A Minibinder at the Helical Surface of FlgN

A glutamate stands beside a run of hydrophobic side chains on the flagellar protein FlgN from Elstera, placing a negative charge at the edge of an oily helical surface. This site was the target of a 64-residue minibinder. All structures and binding effects described here came from computation, with none measured.

Target sequence: MTTIKGADMTDFADDDQDRSALAALSFDLREVTELVDRLTAILDEETALIDEGRIAEIEPLQVEKNRLSAAIRQGTGSLEPIIDVLYETEDPDIAADRDDMIDAVLMLKDASEQNERVLRAALRATSRLVSALVHTARNVANEDARAYSAGGSVVKNMPGGPNGSFDQTL

Starting binder: MSEEEVAEKLFKEFLEYVKRKREEYRKKYGDEAEYFFSDPDTADMLLLILEFAKEKMEELKKKR

Modelled complex:
């Protein structure tokens, strides 16, 4: 964020401060754009890993996703007070930086939507694994109870009661 | 044990697993890992559930 000094300046001082303020704004816009591009790359990497069934490898990406999301929120929050000025700017360099940031945000939206689709599909697929886990754990518990009671078995539990307890999407 | 009792026991074990993973992540990634556990998203839950289920299934198969 750029701080502008008071109005007590010469014409040359005004020109230098104007150029410094525009350079600082350009830097801020490009920094947000870079952060957005980096988050897009992380989401695309995560999507590819999930599509390939390499789900355990997404662990370090979660930390980086959170860090980048927080940095983007801070950077765009610093731009919020001047959003109307950015939208209507006549400075061609600032307008180009603004347009680049908008394009990056649109690309991020597309990557995020694709990423969410593969995540939801993968989560739905875990329900069968969870159901198998519950059934296996129940079978182990029943074997222990039967061995302990020394032949007191009356009714054998039917395997696979309808629908496991975790047959739902989260 | 009933199916509901088995599921409740597994859920308690899953919560302990999450506590261990939180500490593991703090050692691997430092204090920045707190964002991971303060508001877990779909990918965080997928990772935790899948790895827990795989580890627990292997444990149960060894007991047979």

At the start, that glutamate, target Glu59, met binder Tyr25, Lys28, Tyr29 and Leu47. The binder's third helix lay across target Ile55, Leu119 and Leu133, while the beginning of its first helix reached target Arg138. Each mutant was made from, and compared with, the baseline, meaning the best design up to that point. All edits were in the binder.

(1) Leu10→His + Lys56→Leu replaced a first-helix leucine lying against target Leu133, Val134 and Ala137, and a third-helix lysine against Leu133. The complex was predicted to be far less stable, and the baseline stayed. No reliable placement emerged. Polar histidine may have suited the hydrophobic patch poorly, though either edit could have been responsible.

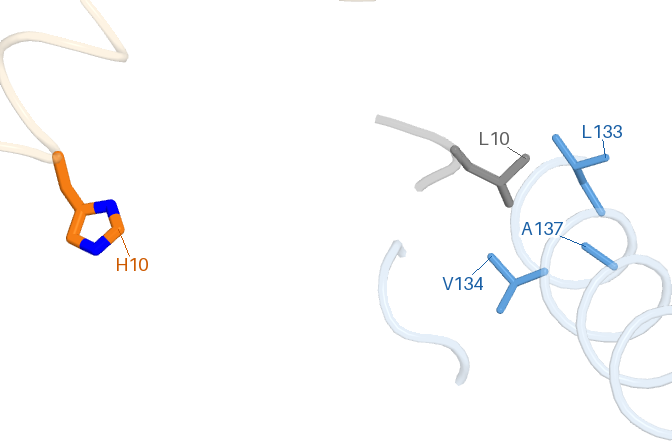
Leu10→His overlaid on the earlier pose near target Leu133, Val134 and Ala137, with the old side chain gray, the new orange and target residues blue. These views use one predicted model apiece and draw its polar contacts as dashes; the discussion ignores those that don't recur across predictions.

(2) Phe36→Ile + Asp41→Ser changed a second-helix ring resting on target Gln62 and a loop aspartate salt-bridged to Lys65. Predicted affinity turned out higher, and this became the baseline. Both new residues only grazed the target, but binder Glu32, Leu47 and Ile49 gained contact with target Val63, Ile55 and Thr126, respectively. Better seating elsewhere perhaps outweighed the lost bridge.

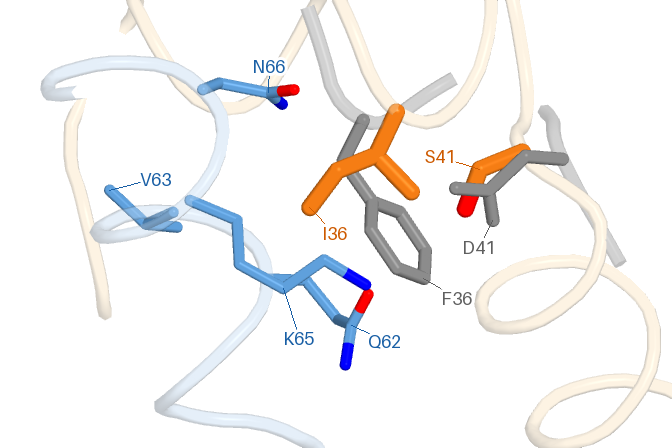
Phe36→Ile + Asp41→Ser beside target Gln62, Val63, Lys65 and Asn66.

(3) Lys28→His + Asp44→Ser altered a first-helix lysine paired with target Glu59 and a third-helix aspartate brushing Gln62. The target was expected to find this a looser partner, and it was set aside. Ser44 still brushed Gln62, but His28 made no lasting contact and the packing gained in mutant 2 vanished. Histidine, shorter and mostly neutral, probably could not replace lysine's charge.

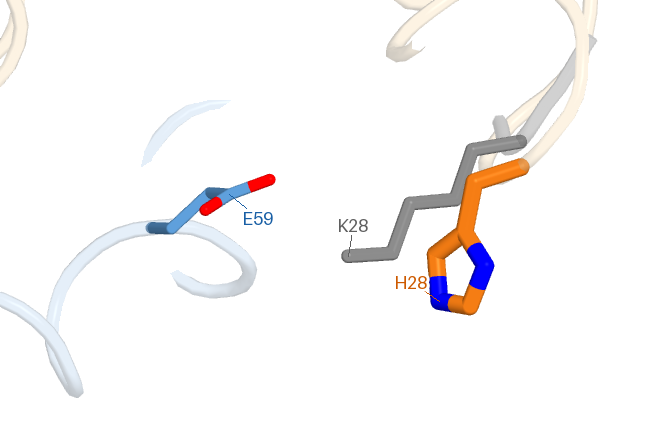
Lys28→His beside target Glu59.

(4) Leu47→Gln + Met57→Ile changed the third helix where leucine met target Ile55, Ala56, Ile58 and Glu59, and methionine met Ala132, Leu133 and Thr136. The model expected binding to fall sharply, and neither edit was kept. The binder could not be placed with confidence. Burying a polar amide was a plausible cost, inseparable here from that of the branched isoleucine.

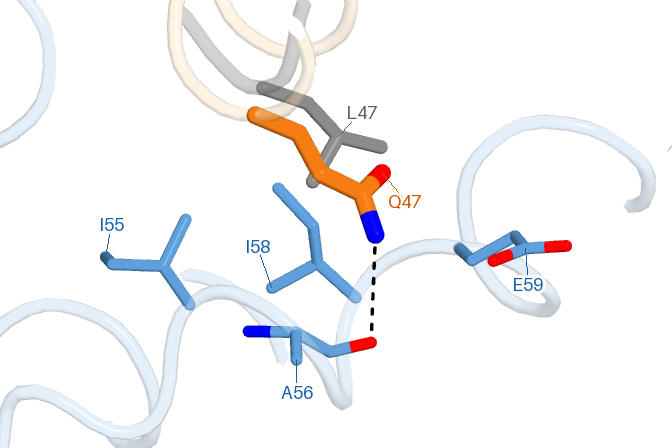
Leu47→Gln with target Ile55, Ala56, Ile58 and Glu59.

(5) Lys21→Gln + Glu32→Ala neutralized a first-helix lysine grazing target Glu59 and a second-helix glutamate that touched Val63 and bridged to Arg67. The modelled complex was less stable, so the baseline held. The bridge disappeared, Gln21 made no steady contact, and binder Tyr29 lost hold of target Glu59 and Pro60. The charges may have helped position this end of the binder.

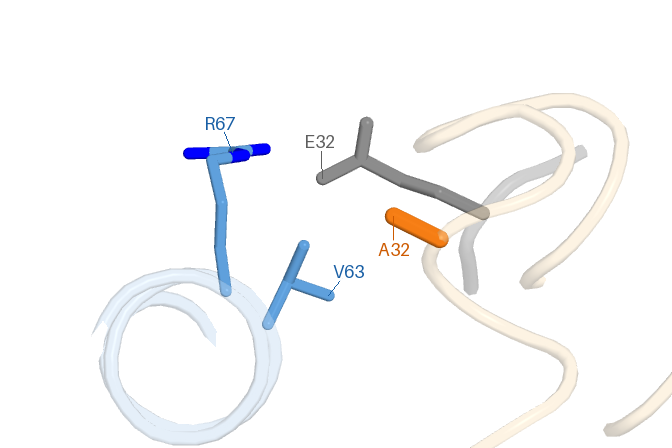
Glu32→Ala near target Val63 and Arg67.

(6) Arg26→Lys + Glu51→Thr involved a first-helix arginine without regular target contact and a third-helix glutamate against target Ala56. Computed affinity was essentially unchanged, and the baseline was retained. Thr51 still met Ala56 and Lys26 remained unengaged, although binder Ile49 left target Thr126. The contact with alanine apparently needed no charge.

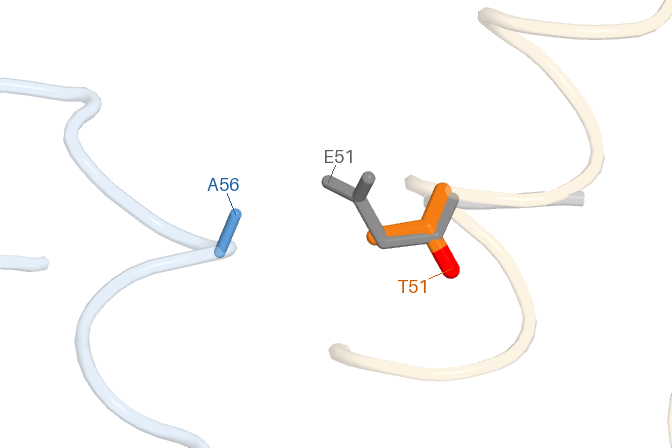
Glu51→Thr beside target Ala56.

(7) Met1→Ser + Ala43→Asp replaced the terminal methionine, lightly touching target Arg138 and Asn142, and a third-helix alanine against Leu119. The mutant was predicted to be a much looser partner and was dropped. Ser1 was disengaged and Asp43 stayed against Leu119. Binder Asp44 gained a hydrogen bond to target Gln62, while binder Leu46 left target Ile55. Stripping water from a carboxylate beside leucine was a likely penalty.

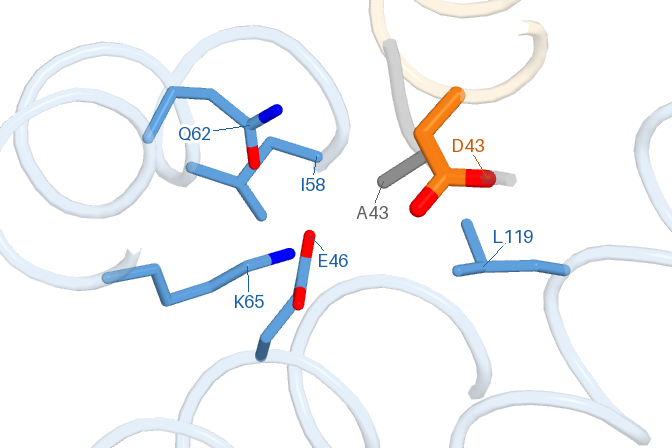
Ala43→Asp among target Glu46, Ile58, Gln62, Lys65 and Leu119.

(8) Tyr35→Glu + Leu50→Asn changed a second-helix tyrosine skimming target Asn66 and a third-helix leucine on Ile55. The model expected binding to rise greatly, and both edits entered the baseline. Asn50 kept the Ile55 contact and hydrogen-bonded to target Thr126, while Glu35 remained peripheral. Binder Lys21 bridged to target Glu59, and binder Ile36 settled onto target Gln62 and Val63. Satisfying a hydroxyl amid hydrophobic residues may explain the gain, though neither edit was tested alone.

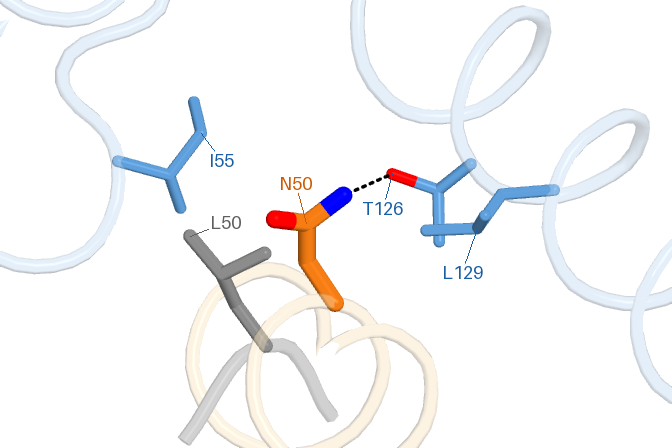
Leu50→Asn with target Ile55, Thr126 and Leu129.

(9) Val6→Glu + Leu60→Glu replaced a first-helix valine against target Val134, Ala137 and Arg138, and a third-helix leucine against Thr136 and Ala137. The predicted complex was far less stable, and the edits were discarded. Neither glutamate held contact, the binder shifted, and its Leu10 left target Leu133 and Val134. This largely nonpolar patch probably could not compensate for burying charge.

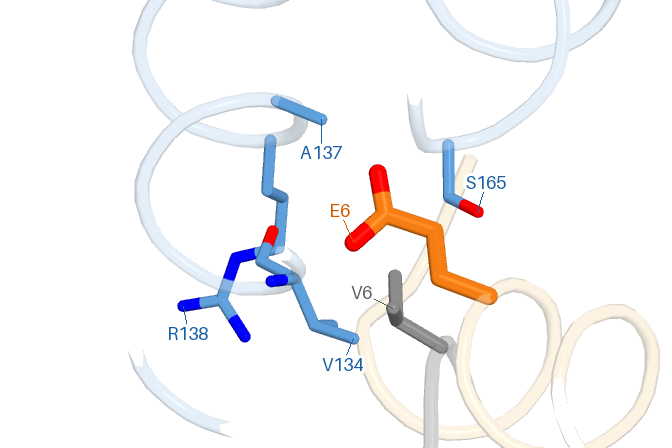
Val6→Glu near target Val134, Ala137 and Arg138.

(10) Tyr29→Val + Arg64→Leu altered a first-helix tyrosine that hydrogen-bonded to target Glu59 and covered Pro60 and Val63, and the terminal arginine, which touched Val140 and bridged to Glu143. Predicted affinity came out far lower, leaving the baseline in place. Leu64 kept only Val140, Val29 lost contact, and binder Lys21, Tyr25 and Lys28 released Glu59. The tyrosine may have organized that whole cluster.

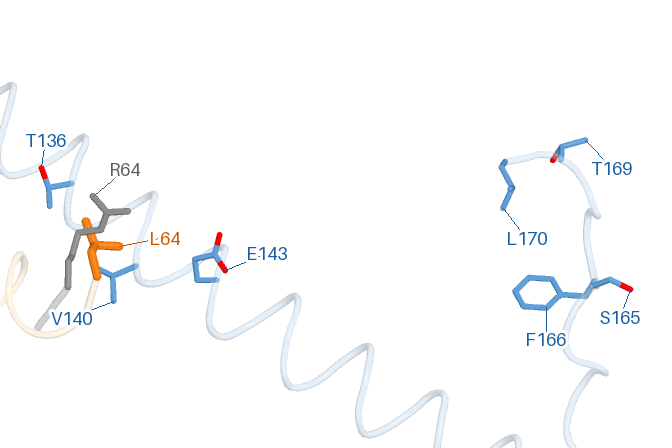
Arg64→Leu with target residues including Thr136, Val140 and Glu143.

(11) Ala33→Pro + Leu46→Phe changed a second-helix alanine grazing target Val63 and a third-helix leucine among Ile55, Ala122 and Leu123. The target was expected to find this a far looser partner, and it was not adopted. Phe46 additionally reached target Ile50, Ile58 and Leu119, and Pro33 brushed Asn66, but binder Ile36 lost its packing. Proline may have distorted its helix, or the ring may have wedged the surfaces apart.

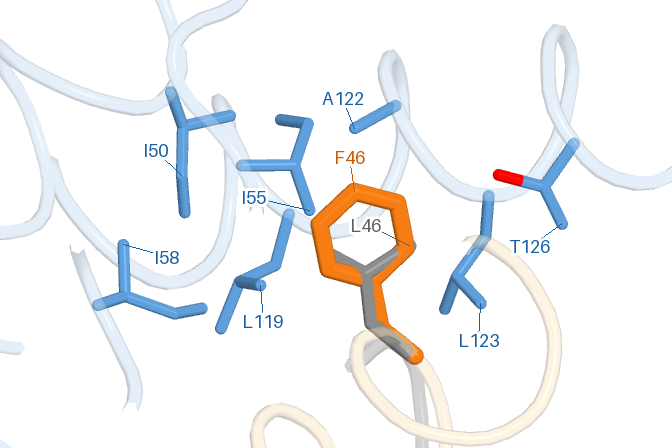
Leu46→Phe among target Ile50, Ile55, Ile58, Leu119, Ala122 and Leu123.

(12) Glu32→Asp + Met57→Trp shortened the acid that touched target Val63 and bridged to Arg67, and enlarged the residue on Ala132, Leu133 and Thr136. The model expected binding roughly to hold, and the baseline stood. Asp32 preserved the bridge and Trp57 met the same partners as methionine. Keeping charge at one position and hydrophobic cover at the other apparently sufficed.

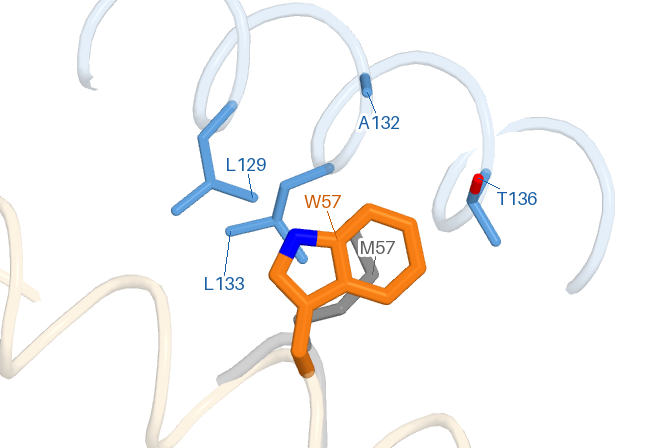
Met57→Trp with target Leu129, Ala132, Leu133 and Thr136.

(13) Tyr25→Lys + Arg64→Trp replaced a first-helix ring against target Glu59 and the arginine at Val140 and Glu143. The complex was computed to be far less stable, and neither edit survived. Trp64 moved to target Thr136 and Asn139, Lys25 found no steady partner, and binder Lys21, Lys28 and Tyr29 lost their bonds to Glu59. Added positive charge seemed no substitute for aromatic packing.

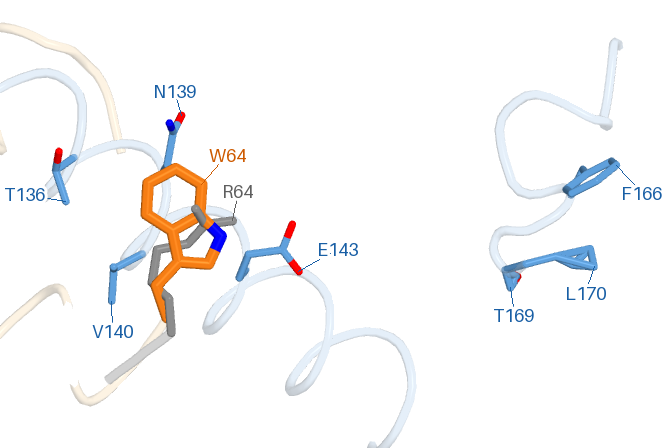
Arg64→Trp near target Thr136, Asn139, Val140 and Glu143.

(14) Lys63→Tyr + Arg64→Thr changed an unengaged lysine ending the third helix and, again, the arginine at target Val140 and Glu143. Predicted affinity turned out about the same, and the baseline remained. Both new residues merely brushed Val140. The Glu143 bridge thus looked dispensable, which pointed to the tyrosine edits as the likelier causes in mutants 10 and 13.

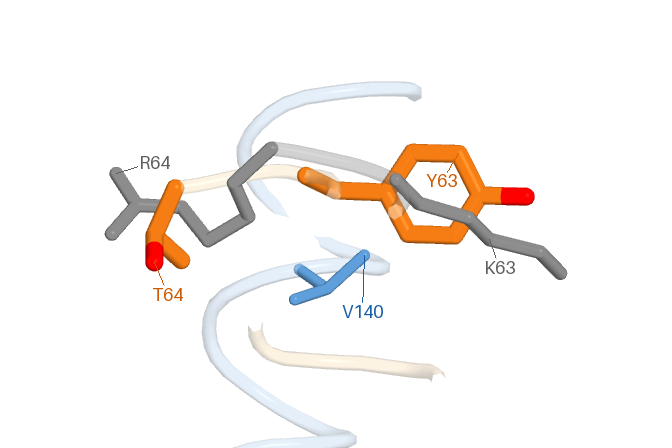
Lys63→Tyr + Arg64→Thr near target Val140, with the old binder overlaid on the new pose.

(15) Glu35→Ser + Leu47→Gln + Asn50→Glu + Met57→Ile altered residues touching, respectively, target Asn66, the patch around Ile58, Ile55 with Thr126, and the patch around Leu133. The modelled partner was much looser and was rejected. Ser35 hydrogen-bonded to Asn66, but Gln47 lost target Ala56, Glu50 lost the Thr126 bond, and Ile57 traded target Thr136 for Leu129. An amide and a charge beside Ile55 were plausible liabilities, although the causes were not separated.

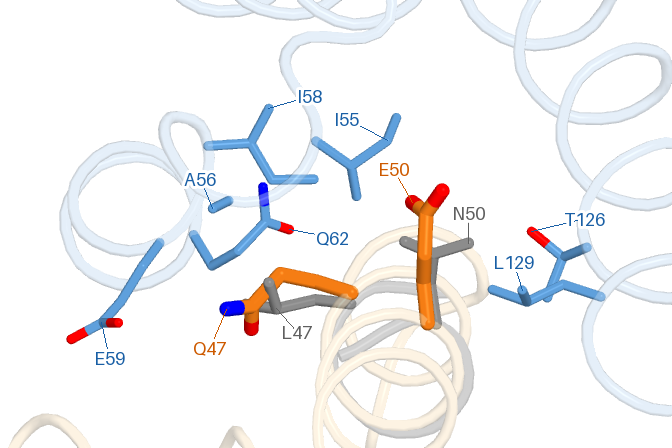
Leu47→Gln + Asn50→Glu with target residues including Ile55, Ile58, Thr126 and Leu129.

(16) Ala33→Ser + Ser38→Thr + Asp39→Asn + Asp44→Ser spanned the second helix to the start of the third. Ala33 had grazed target Val63 and Asp44 target Gln62, while the others made no lasting contact. The model expected binding to rise, and the mutant became the baseline. Ser44 hydrogen-bonded to Gln62, and binder Tyr25 to target Glu59, although Glu59 lost binder Lys21 and lay near the like-charged binder Glu24. The new bonds may have helped, but Ser44 had formed none in mutant 3, so context probably mattered.

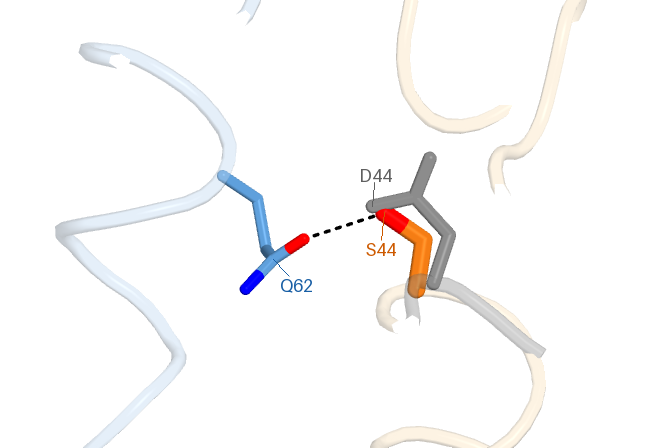
Asp44→Ser beside target Gln62.

(17) Glu51→Lys + Lys56→Gly changed third-helix residues resting on target Ala56 and Leu133. The complex was predicted to be far less stable, and the baseline was kept. Without a dependable binding mode, contacts offered no explanation. Glycine may have weakened the helix and uncovered Leu133, and the charge reversal may also have contributed.

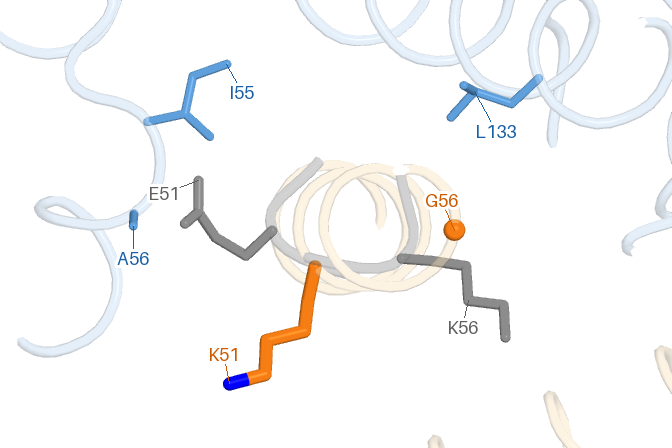
Glu51→Lys + Lys56→Gly with target Ile55, Ala56 and Leu133.

(18) Glu3→Asp + Ala43→Leu shortened a first-helix acid bridged to target Arg138 and enlarged the alanine on Leu119. Computed affinity was far lower, and the edits were left behind. Asp3 kept its bridge, while Leu43 also reached target Glu46, Ile58 and Gln62. Binder Tyr25 lost its bond to target Glu59, and binder Tyr29 left target Pro60. Together with mutant 7, this suggested little room at binder position 43.

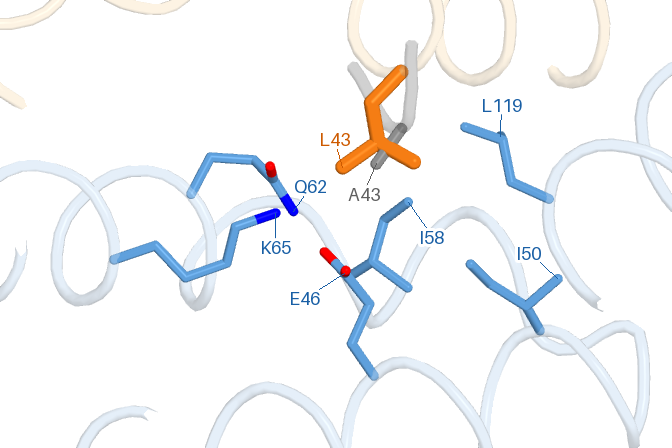
Ala43→Leu among target Glu46, Ile50, Ile58, Gln62, Lys65 and Leu119.

(19) Glu32→Met + Leu47→Ala replaced the acid at target Val63 and Arg67, and the leucine covering Ile55, Ala56, Ile58 and Glu59. The target was predicted to find this a looser partner, and the baseline stayed. Met32 touched Arg67 without a salt bridge, and Ala47 reached only Ile58. Either loss could have outweighed the contacts gained by binder Lys21 and Leu46.

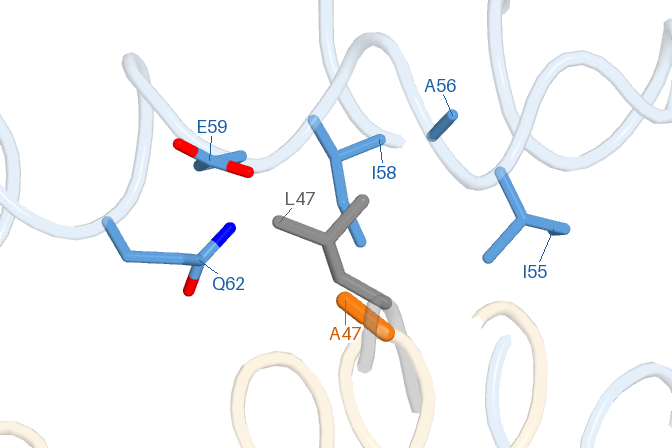
Leu47→Ala with target Ile55, Ala56, Ile58, Glu59 and Gln62.

The best design overall was mutant 16, predicted to bind far better than the start, with a confidently modelled interface. It carried Ala33→Ser + Tyr35→Glu + Phe36→Ile + Ser38→Thr + Asp39→Asn + Asp41→Ser + Asp44→Ser + Leu50→Asn.

Final binder: MSEEEVAEKLFKEFLEYVKRKREEYRKKYGDESEEIFTNPSTASMLLLINEFAKEKMEELKKKR

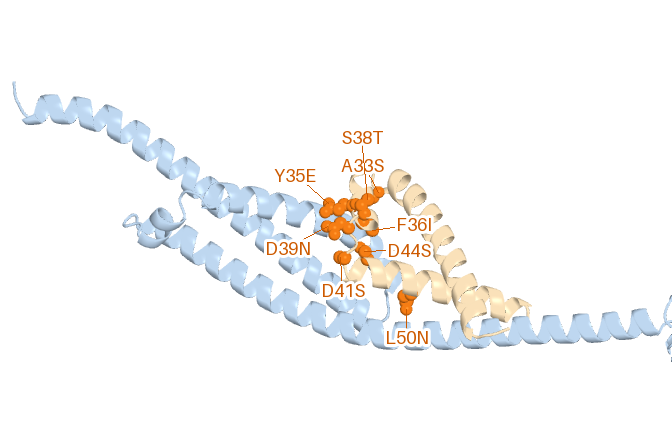
The final complex, with the target pale blue, the binder pale orange and side chains differing from the start as orange spheres.

Because edits always came in groups, preferences at single positions remained inferences. The predictions favored a hydrophobic face built from small Ala43 against target Leu119 and medium-sized Leu46 and Leu47 around target Ile55. Binder Val6, Leu10, Met57 and Leu60, with the long chain of Lys56, extended it along the target helix from Ala132 to Arg138, and position 57 tolerated tryptophan. Polar residues were favored where they had partners: binder Asn50 at target Thr126, binder Ser44 at target Gln62, an acid at binder position 32 facing target Arg67, and binder Tyr25, Lys28 and Tyr29 around target Glu59.

The predictions disfavored designs that placed acids at binder positions 6, 43, 50 or 60, added bulk at 43 or 46, made 47 small or polar, or put proline or glycine into a helix. They likewise went against removing either tyrosine or Lys28 from the binder's cluster around target Glu59.